Designing a minibinder against a DUF35 protein from Congregibacter

The surface our binder covers is a set of largely hydrophobic strands, bordered by loops that carry several arginines. It belongs to a DUF35 domain-containing protein from Congregibacter sp., and the binder is 82 residues long.

Here is the target: MKRIQPQVNGLSSEFFDGCNQGLLKLQSCLNCHAVQFYPRVLCAMCSERDMVWINASGRGNVASFTIVRRALTEGYEAPYVVALIDLEEGPRMMSNIVDCSPEIVVVGAPVKVAFTAWSDTLSLPVFVLDNEK

And here is the starting binder: GERVFKERFELDGNEYELEVWKGDEFFPPEGPPATFLFLSEIGKNKAVEIEDPIMPEFDEEAVKELIKKIKNKEIKIKIVEQ

Predicted starting complex, target first:
């Protein structure tokens, strides 16, 4: 089973370098202070070019989730949770909640980022329930 | 991943929101590069389970038809316990 590898480019390399260091990196706009998840040349809020990378806390809350209970595509094992995570810094990202039974996931649950090895050279973010919050 | 669709609708006096997010082959979540459906009840912060909340590719008309079937009670929905 072959995992799909993300395409790393000059715009996204900082994010993926962060993942390999155990850091969730986000872009912050120096003009309007919006934080965004998907790497872009311009701020999605105000269109200015003054974007900087910050180290996010890795903490957030479950905004919504869905449980995939049947392996509809080859190479993935059900059940698994796909969740929308509202990060402390403001942006929403899609990821997985792992290391727990899907049945205990609820909206509003605090979560924190973890990093899973995706290949020999790449780790990717997932989320686990954050019981200390 | 990115949101590609959002619609709110009413059913039996409750308001729901369906968000549709496309998995990105360049930034994969844990799961296939597919489209995932997230249904929630507005104001109560509850996820609502849909059977088969995944589609191979985003199809807006299929999503709108799913909403119609939910509203006509042709498809049953289940509120996830808190």
């Amino acid at each position: 089973m072959k995992r799909i590898q993300p395409q790393v480019n000059g715009l996204s390399s900082e994010f993926f370098d962060g993942c390999n260091q155990g850091l969730l990196k986000l872009q912050s706009c120096l003009n309007c202070h919006a934080v965004q998840f998907y790497p872009r040349v311009l701020c999605a809020m105000c269109s200015e070019r003054d974007m900087v990378w910050i180290n996010a806390s890795g903490r957030g809350n479950v905004a919504s989730f869905t449980i995939v209970r049947r392996a509809l595509t080859e190479g993935y094992e059900a059940p698994y949770v796909v969740a929308l995570i509202d990060l402390e810094e403001g942006p929403r990202m899609m990821s997985n909640i792992v290391d727990c039974s899907p049945e205990i996931v609820v909206v509003g649950a605090p979560v924190k980022v973890a990093f899973t090895a995706w290949s020999d050279t790449l780790s990717l973010p997932v989320f686990v329930l954050d019981n200390e919050k | 991943g990115e949101r590609v669709f959002k619609e709110r609708f009413e059913l039996d006096g409750n308001e729901y929101e369906l968000e549709v997010w496309k998995g990105d082959e360049f930034f994969p979540p844990e799961g296939p590069p597919a489209t995932f459906l997230f249904l929630s009840e507005i104001g109560k912060n509850k996820a609502v389970e849909i059977e088969d909340p995944i589609m191979p590719e985003f199809d807006e008309e299929a999503v709108k038809e799913l909403i119609k079937k939910i509203k006509n009670k042709e498809i049953k929905i289940k509120i996830v316990e808190q």

Every structure and outcome you will see comes from computation, with nothing measured at the bench. Substitutions are always in the binder, and each variant is compared with the template, the best design so far.

1. We begin with A47P, at a loop alanine that rests against target F65. It leaves the binder's predicted hold on the target about as it was. Proline touches F65 too, so this contact seems to accept either small nonpolar residue. We keep the starting design as template.

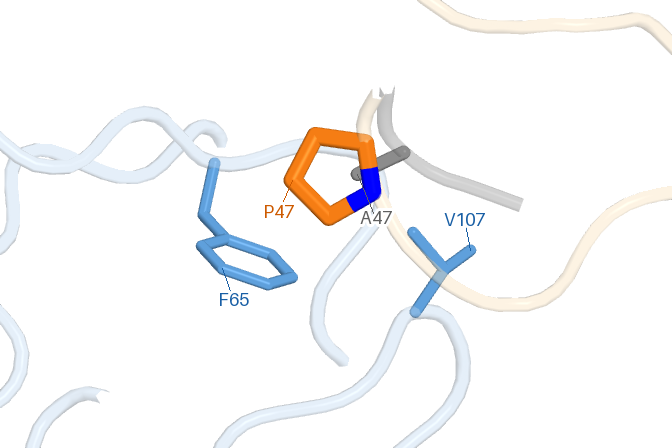
A47P beside target F65 and V107, with the old side chain gray, the new one orange and target residues blue. These views use one predicted model apiece and draw its polar contacts as dashes; the description keeps to bonds found in a majority of the models.

2. Next come D24M, F38Q and D52Y. D24 hydrogen-bonds to target Y38, and D52 has no steady partner. F38, on the binder's third strand, nestles among target S64, F65, T66, V82, A83, L84 and M94. If these are introduced, the predicted verdict is severe impairment. No reliable pose emerges, so we cannot read new contacts. A polar glutamine in that greasy pocket is a plausible cause, though untested alone.

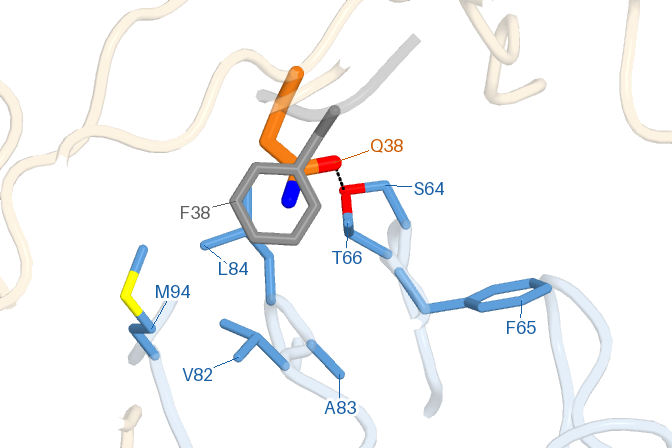
F38Q with target S64, F65, T66, V82, A83, L84 and M94.

3. F27T replaces a loop phenylalanine that only grazes target P6. Here predicted binding stays about steady. Threonine hydrogen-bonds to the backbone of target M94 and touches S95 and P125, while binder E30 lets go of target N96. The loop apparently trades one foothold for another.

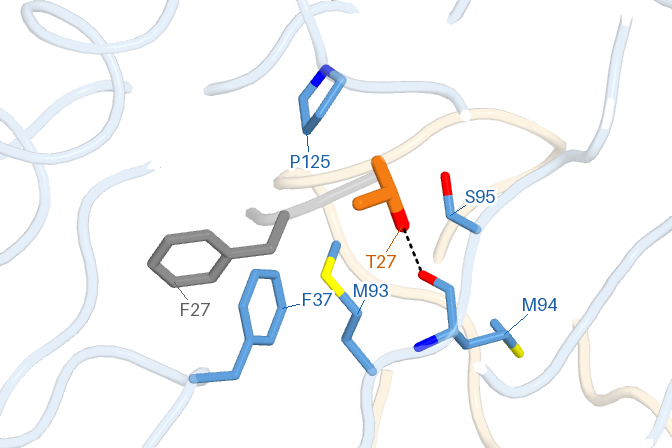
F27T near target M94, S95 and P125, with the old binder laid onto the new pose.

4. Now take W21F, F26P and F27I. W21, on the second strand, lies against target L84, R92 and M94, while F26 and F27 skim target F16 and P6. Think of this set as a downgrade to predicted binding. P26 and I27 find contacts around target F16, but F21 no longer reaches R92, and binder E19 loses its salt bridge to that arginine. The smaller ring may cover this patch less well, though the blame cannot be divided.

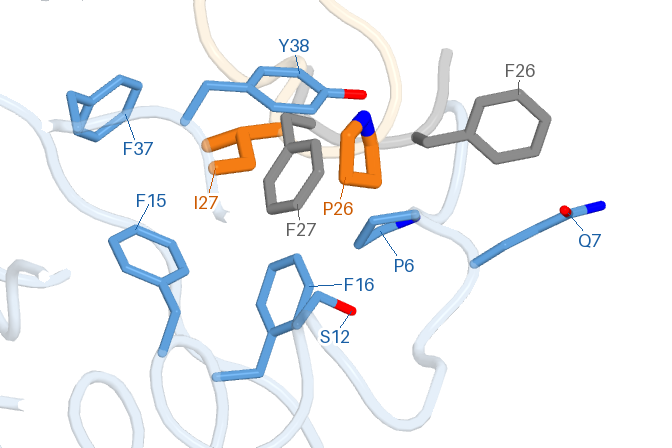
F26P and F27I among target P6, F15, F16, F37 and Y38.

5. P32M changes a loop proline that leans on target Y76. The modelled consequence is that binding holds. Methionine just brushes target I4, while binder F27 settles onto target V82, M94 and S95, which may compensate.

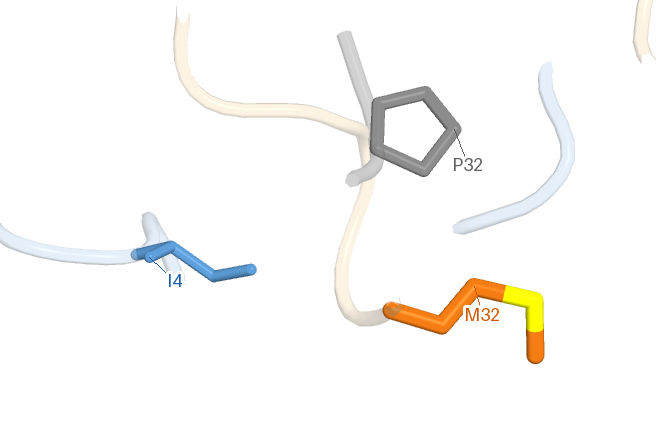
P32M near target I4, with the old binder laid onto the new pose.

6. Consider F26P, P32D and F38Y. F26 skims target F16, P32 meets target Y76, and F38 fills its pocket. Together they leave the predicted hold looser than the template's. P26 touches target Y38, and D32 forms hydrogen bonds with target L72, T73 and Y80, but the new tyrosine loses target M94. Perhaps its hydroxyl suits the pocket poorly, and the loop's new bonds cannot make up for it.

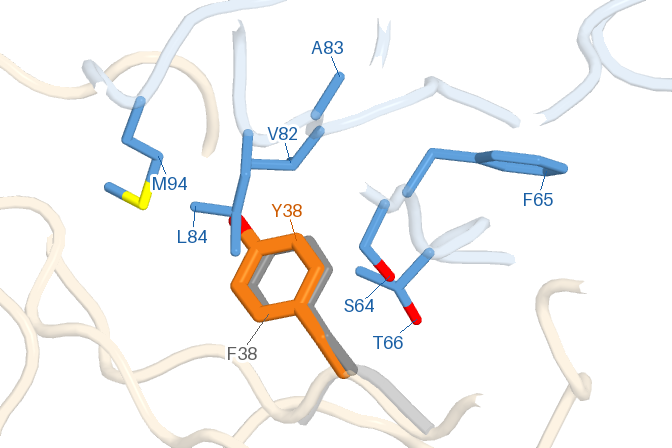
F38Y among target S64, F65, T66, V82, L84 and M94.

7. We pair P32D and F38Y again, at the same Y76 contact and pocket, now with F5I, a first-strand position without a steady partner. With these, the computed verdict is impairment. Neither I5 nor D32 engages the target, and the tyrosine now loses target T66. Aspartate's earlier hydrogen bonds therefore look undependable, and either shared substitution could be responsible.

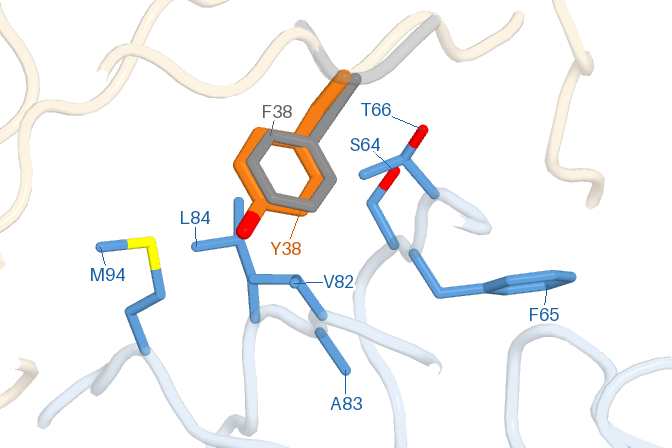
F38Y with target S64, F65, T66, V82, A83, L84 and M94.

8. F38T changes that pocket-filling phenylalanine alone. Here the substitution lowers predicted binding. Threonine reaches only target F65 and T66, giving up S64, V82, A83, L84 and M94. This is direct evidence that position 38 matters, probably because a large nonpolar side chain is needed to fill the space.

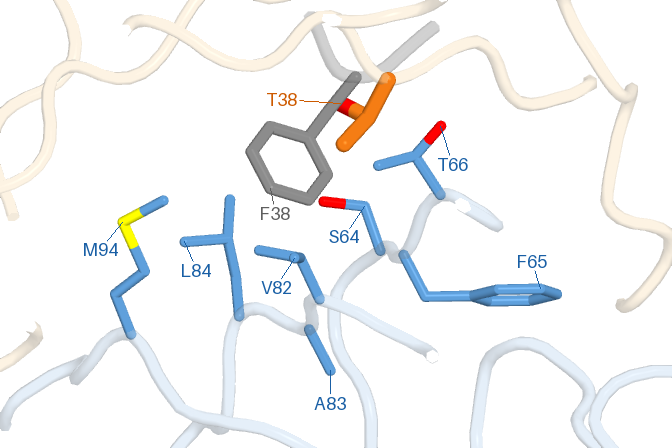
F38T facing target F65, T66, V82, L84 and M94.

9. F27Y adds a hydroxyl to the ring that grazes target P6. Think of it as neutral for predicted binding. Tyrosine hydrogen-bonds to the backbone of target I4, but an exposed bond like this may simply replace one with water.

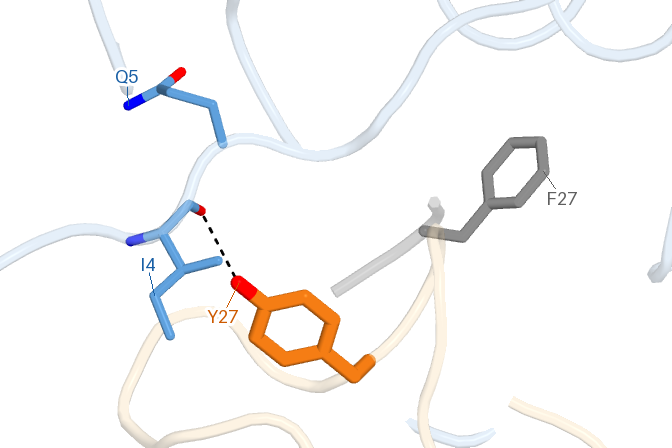
F27Y beside target I4 and Q5, with the old binder laid onto the new pose.

10. Next are E19I, P29H and K46W. E19 forms the salt bridge with target R92, P29 lightly touches target N96 and W118, and K46 skims target V107. In the prediction, binding holds. I19 meets target L84, H29 lies against target W118, L124 and P125, and W46 stays peripheral. The salt bridge seems dispensable, at least alongside this new packing.

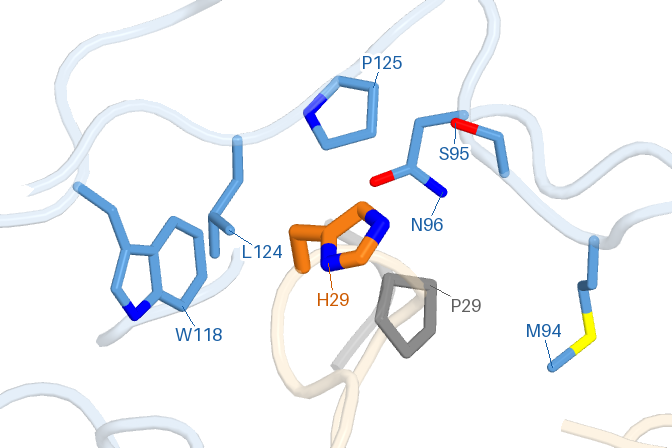
P29H near target N96, W118, L124 and P125.

11. E25N, P33Y and P53F all fall in loops. E25 brushes target Q5 and P6, P33 touches target I4, and P53 rests on target T66 and V68. They leave the modelled hold much as it was. The pose shifts, and neither new ring finds a steady partner. N25 meets target P6 and hydrogen-bonds to the Q7 backbone, possibly offsetting the losses.

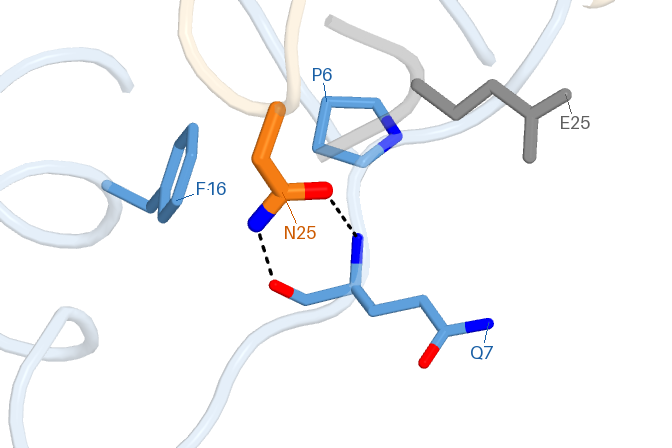
E25N near target P6, Q7 and F16, with the old binder laid onto the new pose.

12. Now we have K22R, F36H and E49K. K22 skims target M94, F36 on the third strand covers target V68, V82 and M94, and E49 pairs with target R69. If we introduce these, the predicted verdict is impairment. R22 remains marginal, H36 loses V68, and K49 puts positive charge beside R69. Binder L37 also loses its backbone hydrogen bond to target T66. Both repulsion and a more polar ring could contribute.

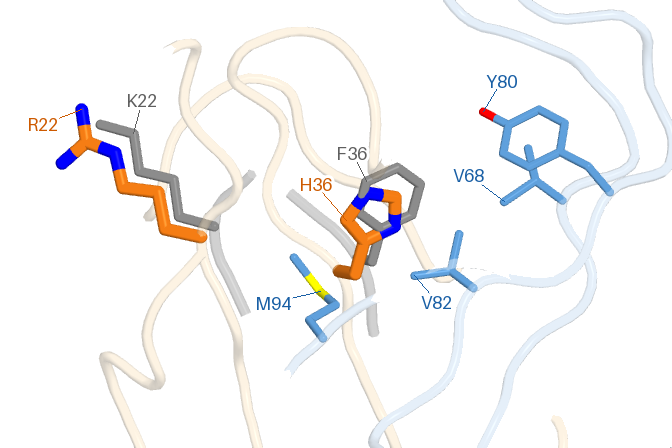
F36H and K22R with target V68, Y80, V82 and M94.

13. F36E alone replaces the ring covering target V68, V82 and M94. Here computed binding falls. Glutamate keeps V82 and M94 but loses V68, and binder L37 and P53 both let go of target T66. A carboxylate is likely costly against this hydrophobic patch.

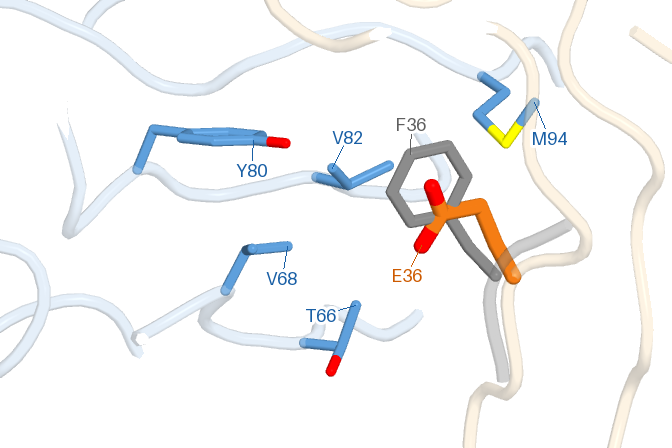
F36E among target T66, V68, Y80, V82 and M94.

14. Take D24S, E25D and A47L. D24 hydrogen-bonds to target Y38, E25 brushes target Q5 and P6, and A47 touches target F65. Think of these as neutral for expected binding. S24 and D25 make only glancing contact, while L47 reaches target F65 and I67. The D24 and L37 hydrogen bonds both disappear, so neither seems essential in this setting.

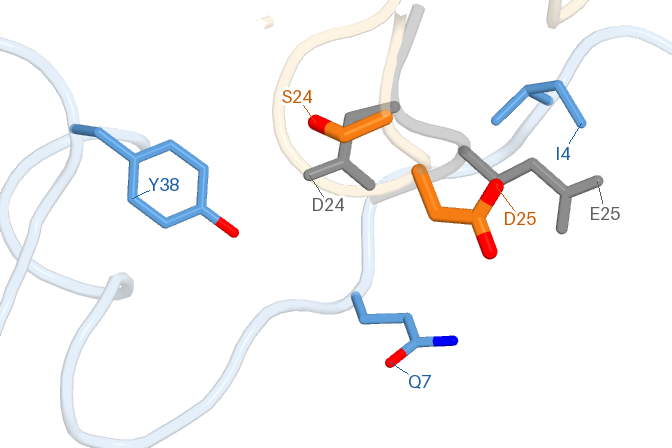
E25D and D24S near target I4, Q7 and Y38.

15. We turn to F27V, F36W and L39F. F27 and L39 graze target P6 and S64 respectively, and F36 covers target V68, V82 and M94. The predicted consequence is that binding worsens. V27 meets target F37 and P125, F39 stays marginal, and W36 keeps the old partners and adds target Y80. The contacts do not explain this loss.

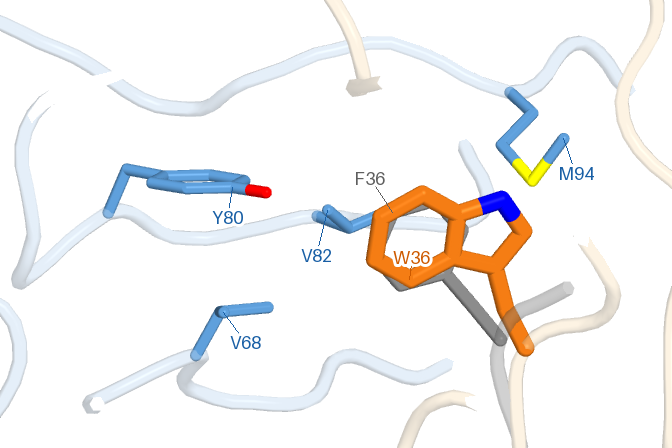
F36W against target V68, Y80, V82 and M94.

16. Here are F38Y, D52E and P53L. F38 occupies its pocket, D52 has no steady partner, and P53 rests on target T66 and V68. They leave the predicted hold far looser. Tyrosine keeps all the pocket contacts, E52 finds none, L53 only skims target T66 and I67, and the L37 backbone bond goes. Every variant with F38Y has fared worse, which makes a buried hydroxyl suspect, though it never appears alone.

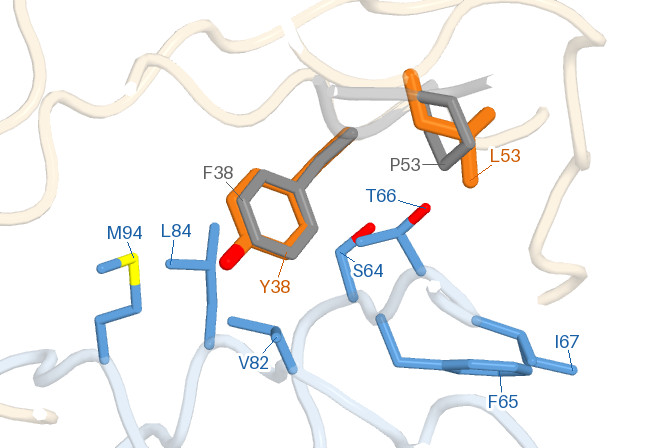
F38Y and P53L with target F65, T66, I67, V82, L84 and M94.

17. S40K replaces a third-strand serine that just brushes target S64. If it is introduced, the predicted verdict is improvement. Lysine hydrogen-bonds to the backbone of target A63 and lies against V107, while binder N45 gains target V106. Its length probably lets it reach a carbonyl beyond serine's range. We carry S40K forward in the new template.

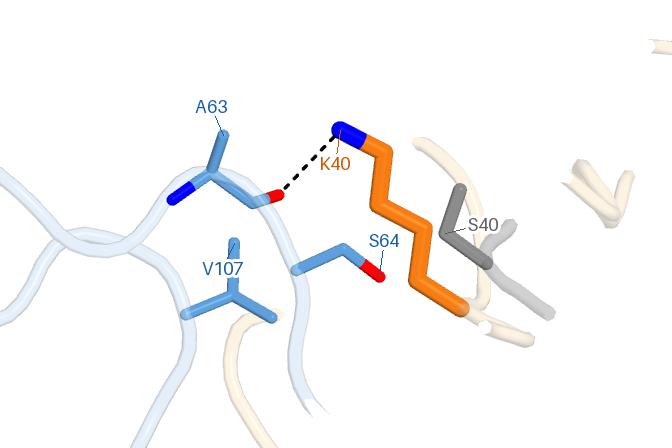
S40K beside target A63, S64 and V107.

18. To that template we add E19Y, F36L and I54M. E19 touches target L84 and pairs with R92, F36 sits over the V82 and M94 patch, and I54 meets target V68 and L72. Here predicted binding drops sharply. Y19 only grazes R92, L36 touches V82 and M94, and M54 keeps its partners. Losing the ring at 36 may matter, as may losing both E19 contacts, but we cannot separate them.

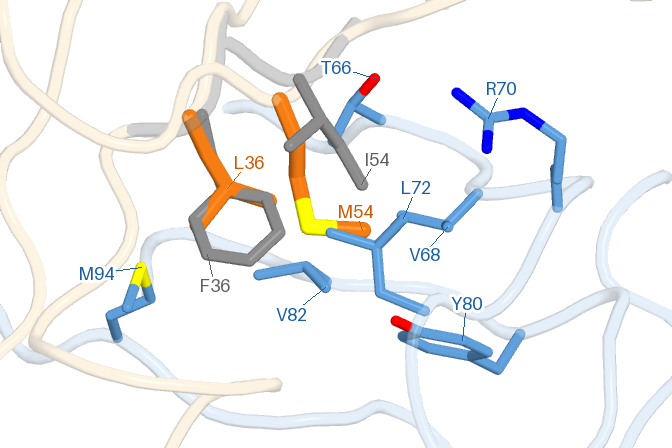
F36L and I54M among target V68, L72, V82 and M94.

19. Consider G31Y, D52E and A62P. Loop residue G31 skims target Y76 and Y80, while D52 and the helix residue A62 have no steady partners. Think of this set as an upgrade to predicted binding. Y31 lies against target L72, E52 forms a salt bridge with target R70, and P62 makes no steady contact. Binder E25 and F26 also settle near target F15 and F16. Added packing and charge pairing plausibly help, but no substitution is isolated, and E52 made no such bridge in variant 16. All three are carried forward.

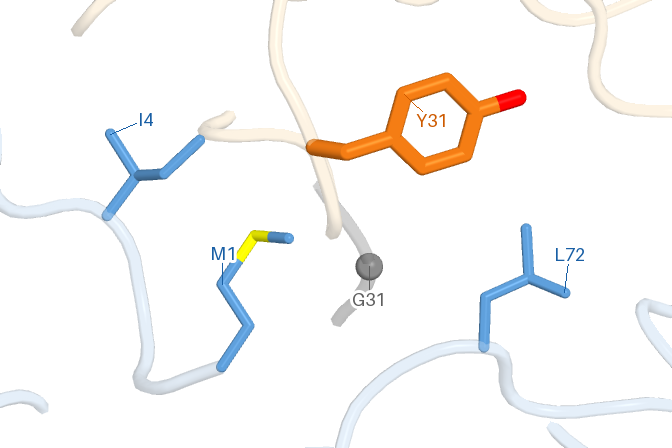
G31Y near target M1, I4 and L72, with the old binder laid onto the new pose.

The best design overall carries G31Y, S40K, D52E and A62P. It is predicted to bind far better than the start, with a confidently modelled interface.

Its sequence is: GERVFKERFELDGNEYELEVWKGDEFFPPEYPPATFLFLKEIGKNKAVEIEEPIMPEFDEEPVKELIKKIKNKEIKIKIVEQ

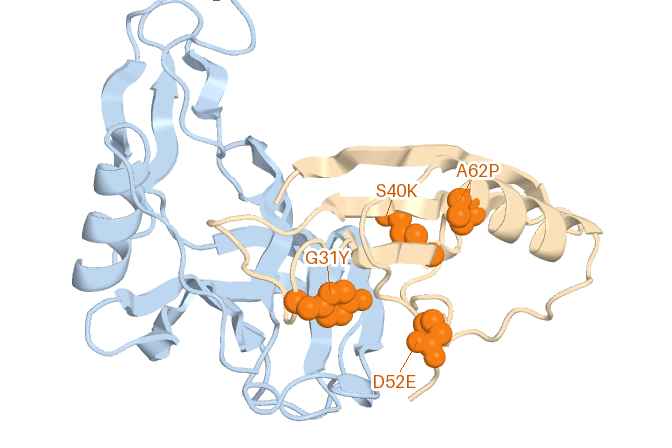
The final complex, with the target pale blue, the binder pale orange and side chains that differ from the start as orange spheres.

So what does this target want? The predictions favor phenylalanine at binder position 38, in the pocket lined by target F65, V82, L84 and M94, and another at 36, over V82 and M94. Every variant that replaces either fares worse, although only F38T and F36E show this alone. W21 is worth retaining over target L84, R92 and M94, on weaker evidence.

Around that core, the predictions favor lysine at 40, reaching the target A63 backbone, the one gain traced to a single substitution. Acidic side chains at 2, 19, 49 and 52 complement target R40, R92, R69 and R70, and tyrosine at 31 covers target L72, though their individual worth is unproven. Positions 27, 32 and 47 tolerate some change without predicted gain. What they advise against is shrinking the core rings, putting polar or charged groups in their place, and probably setting a positive charge beside target R69.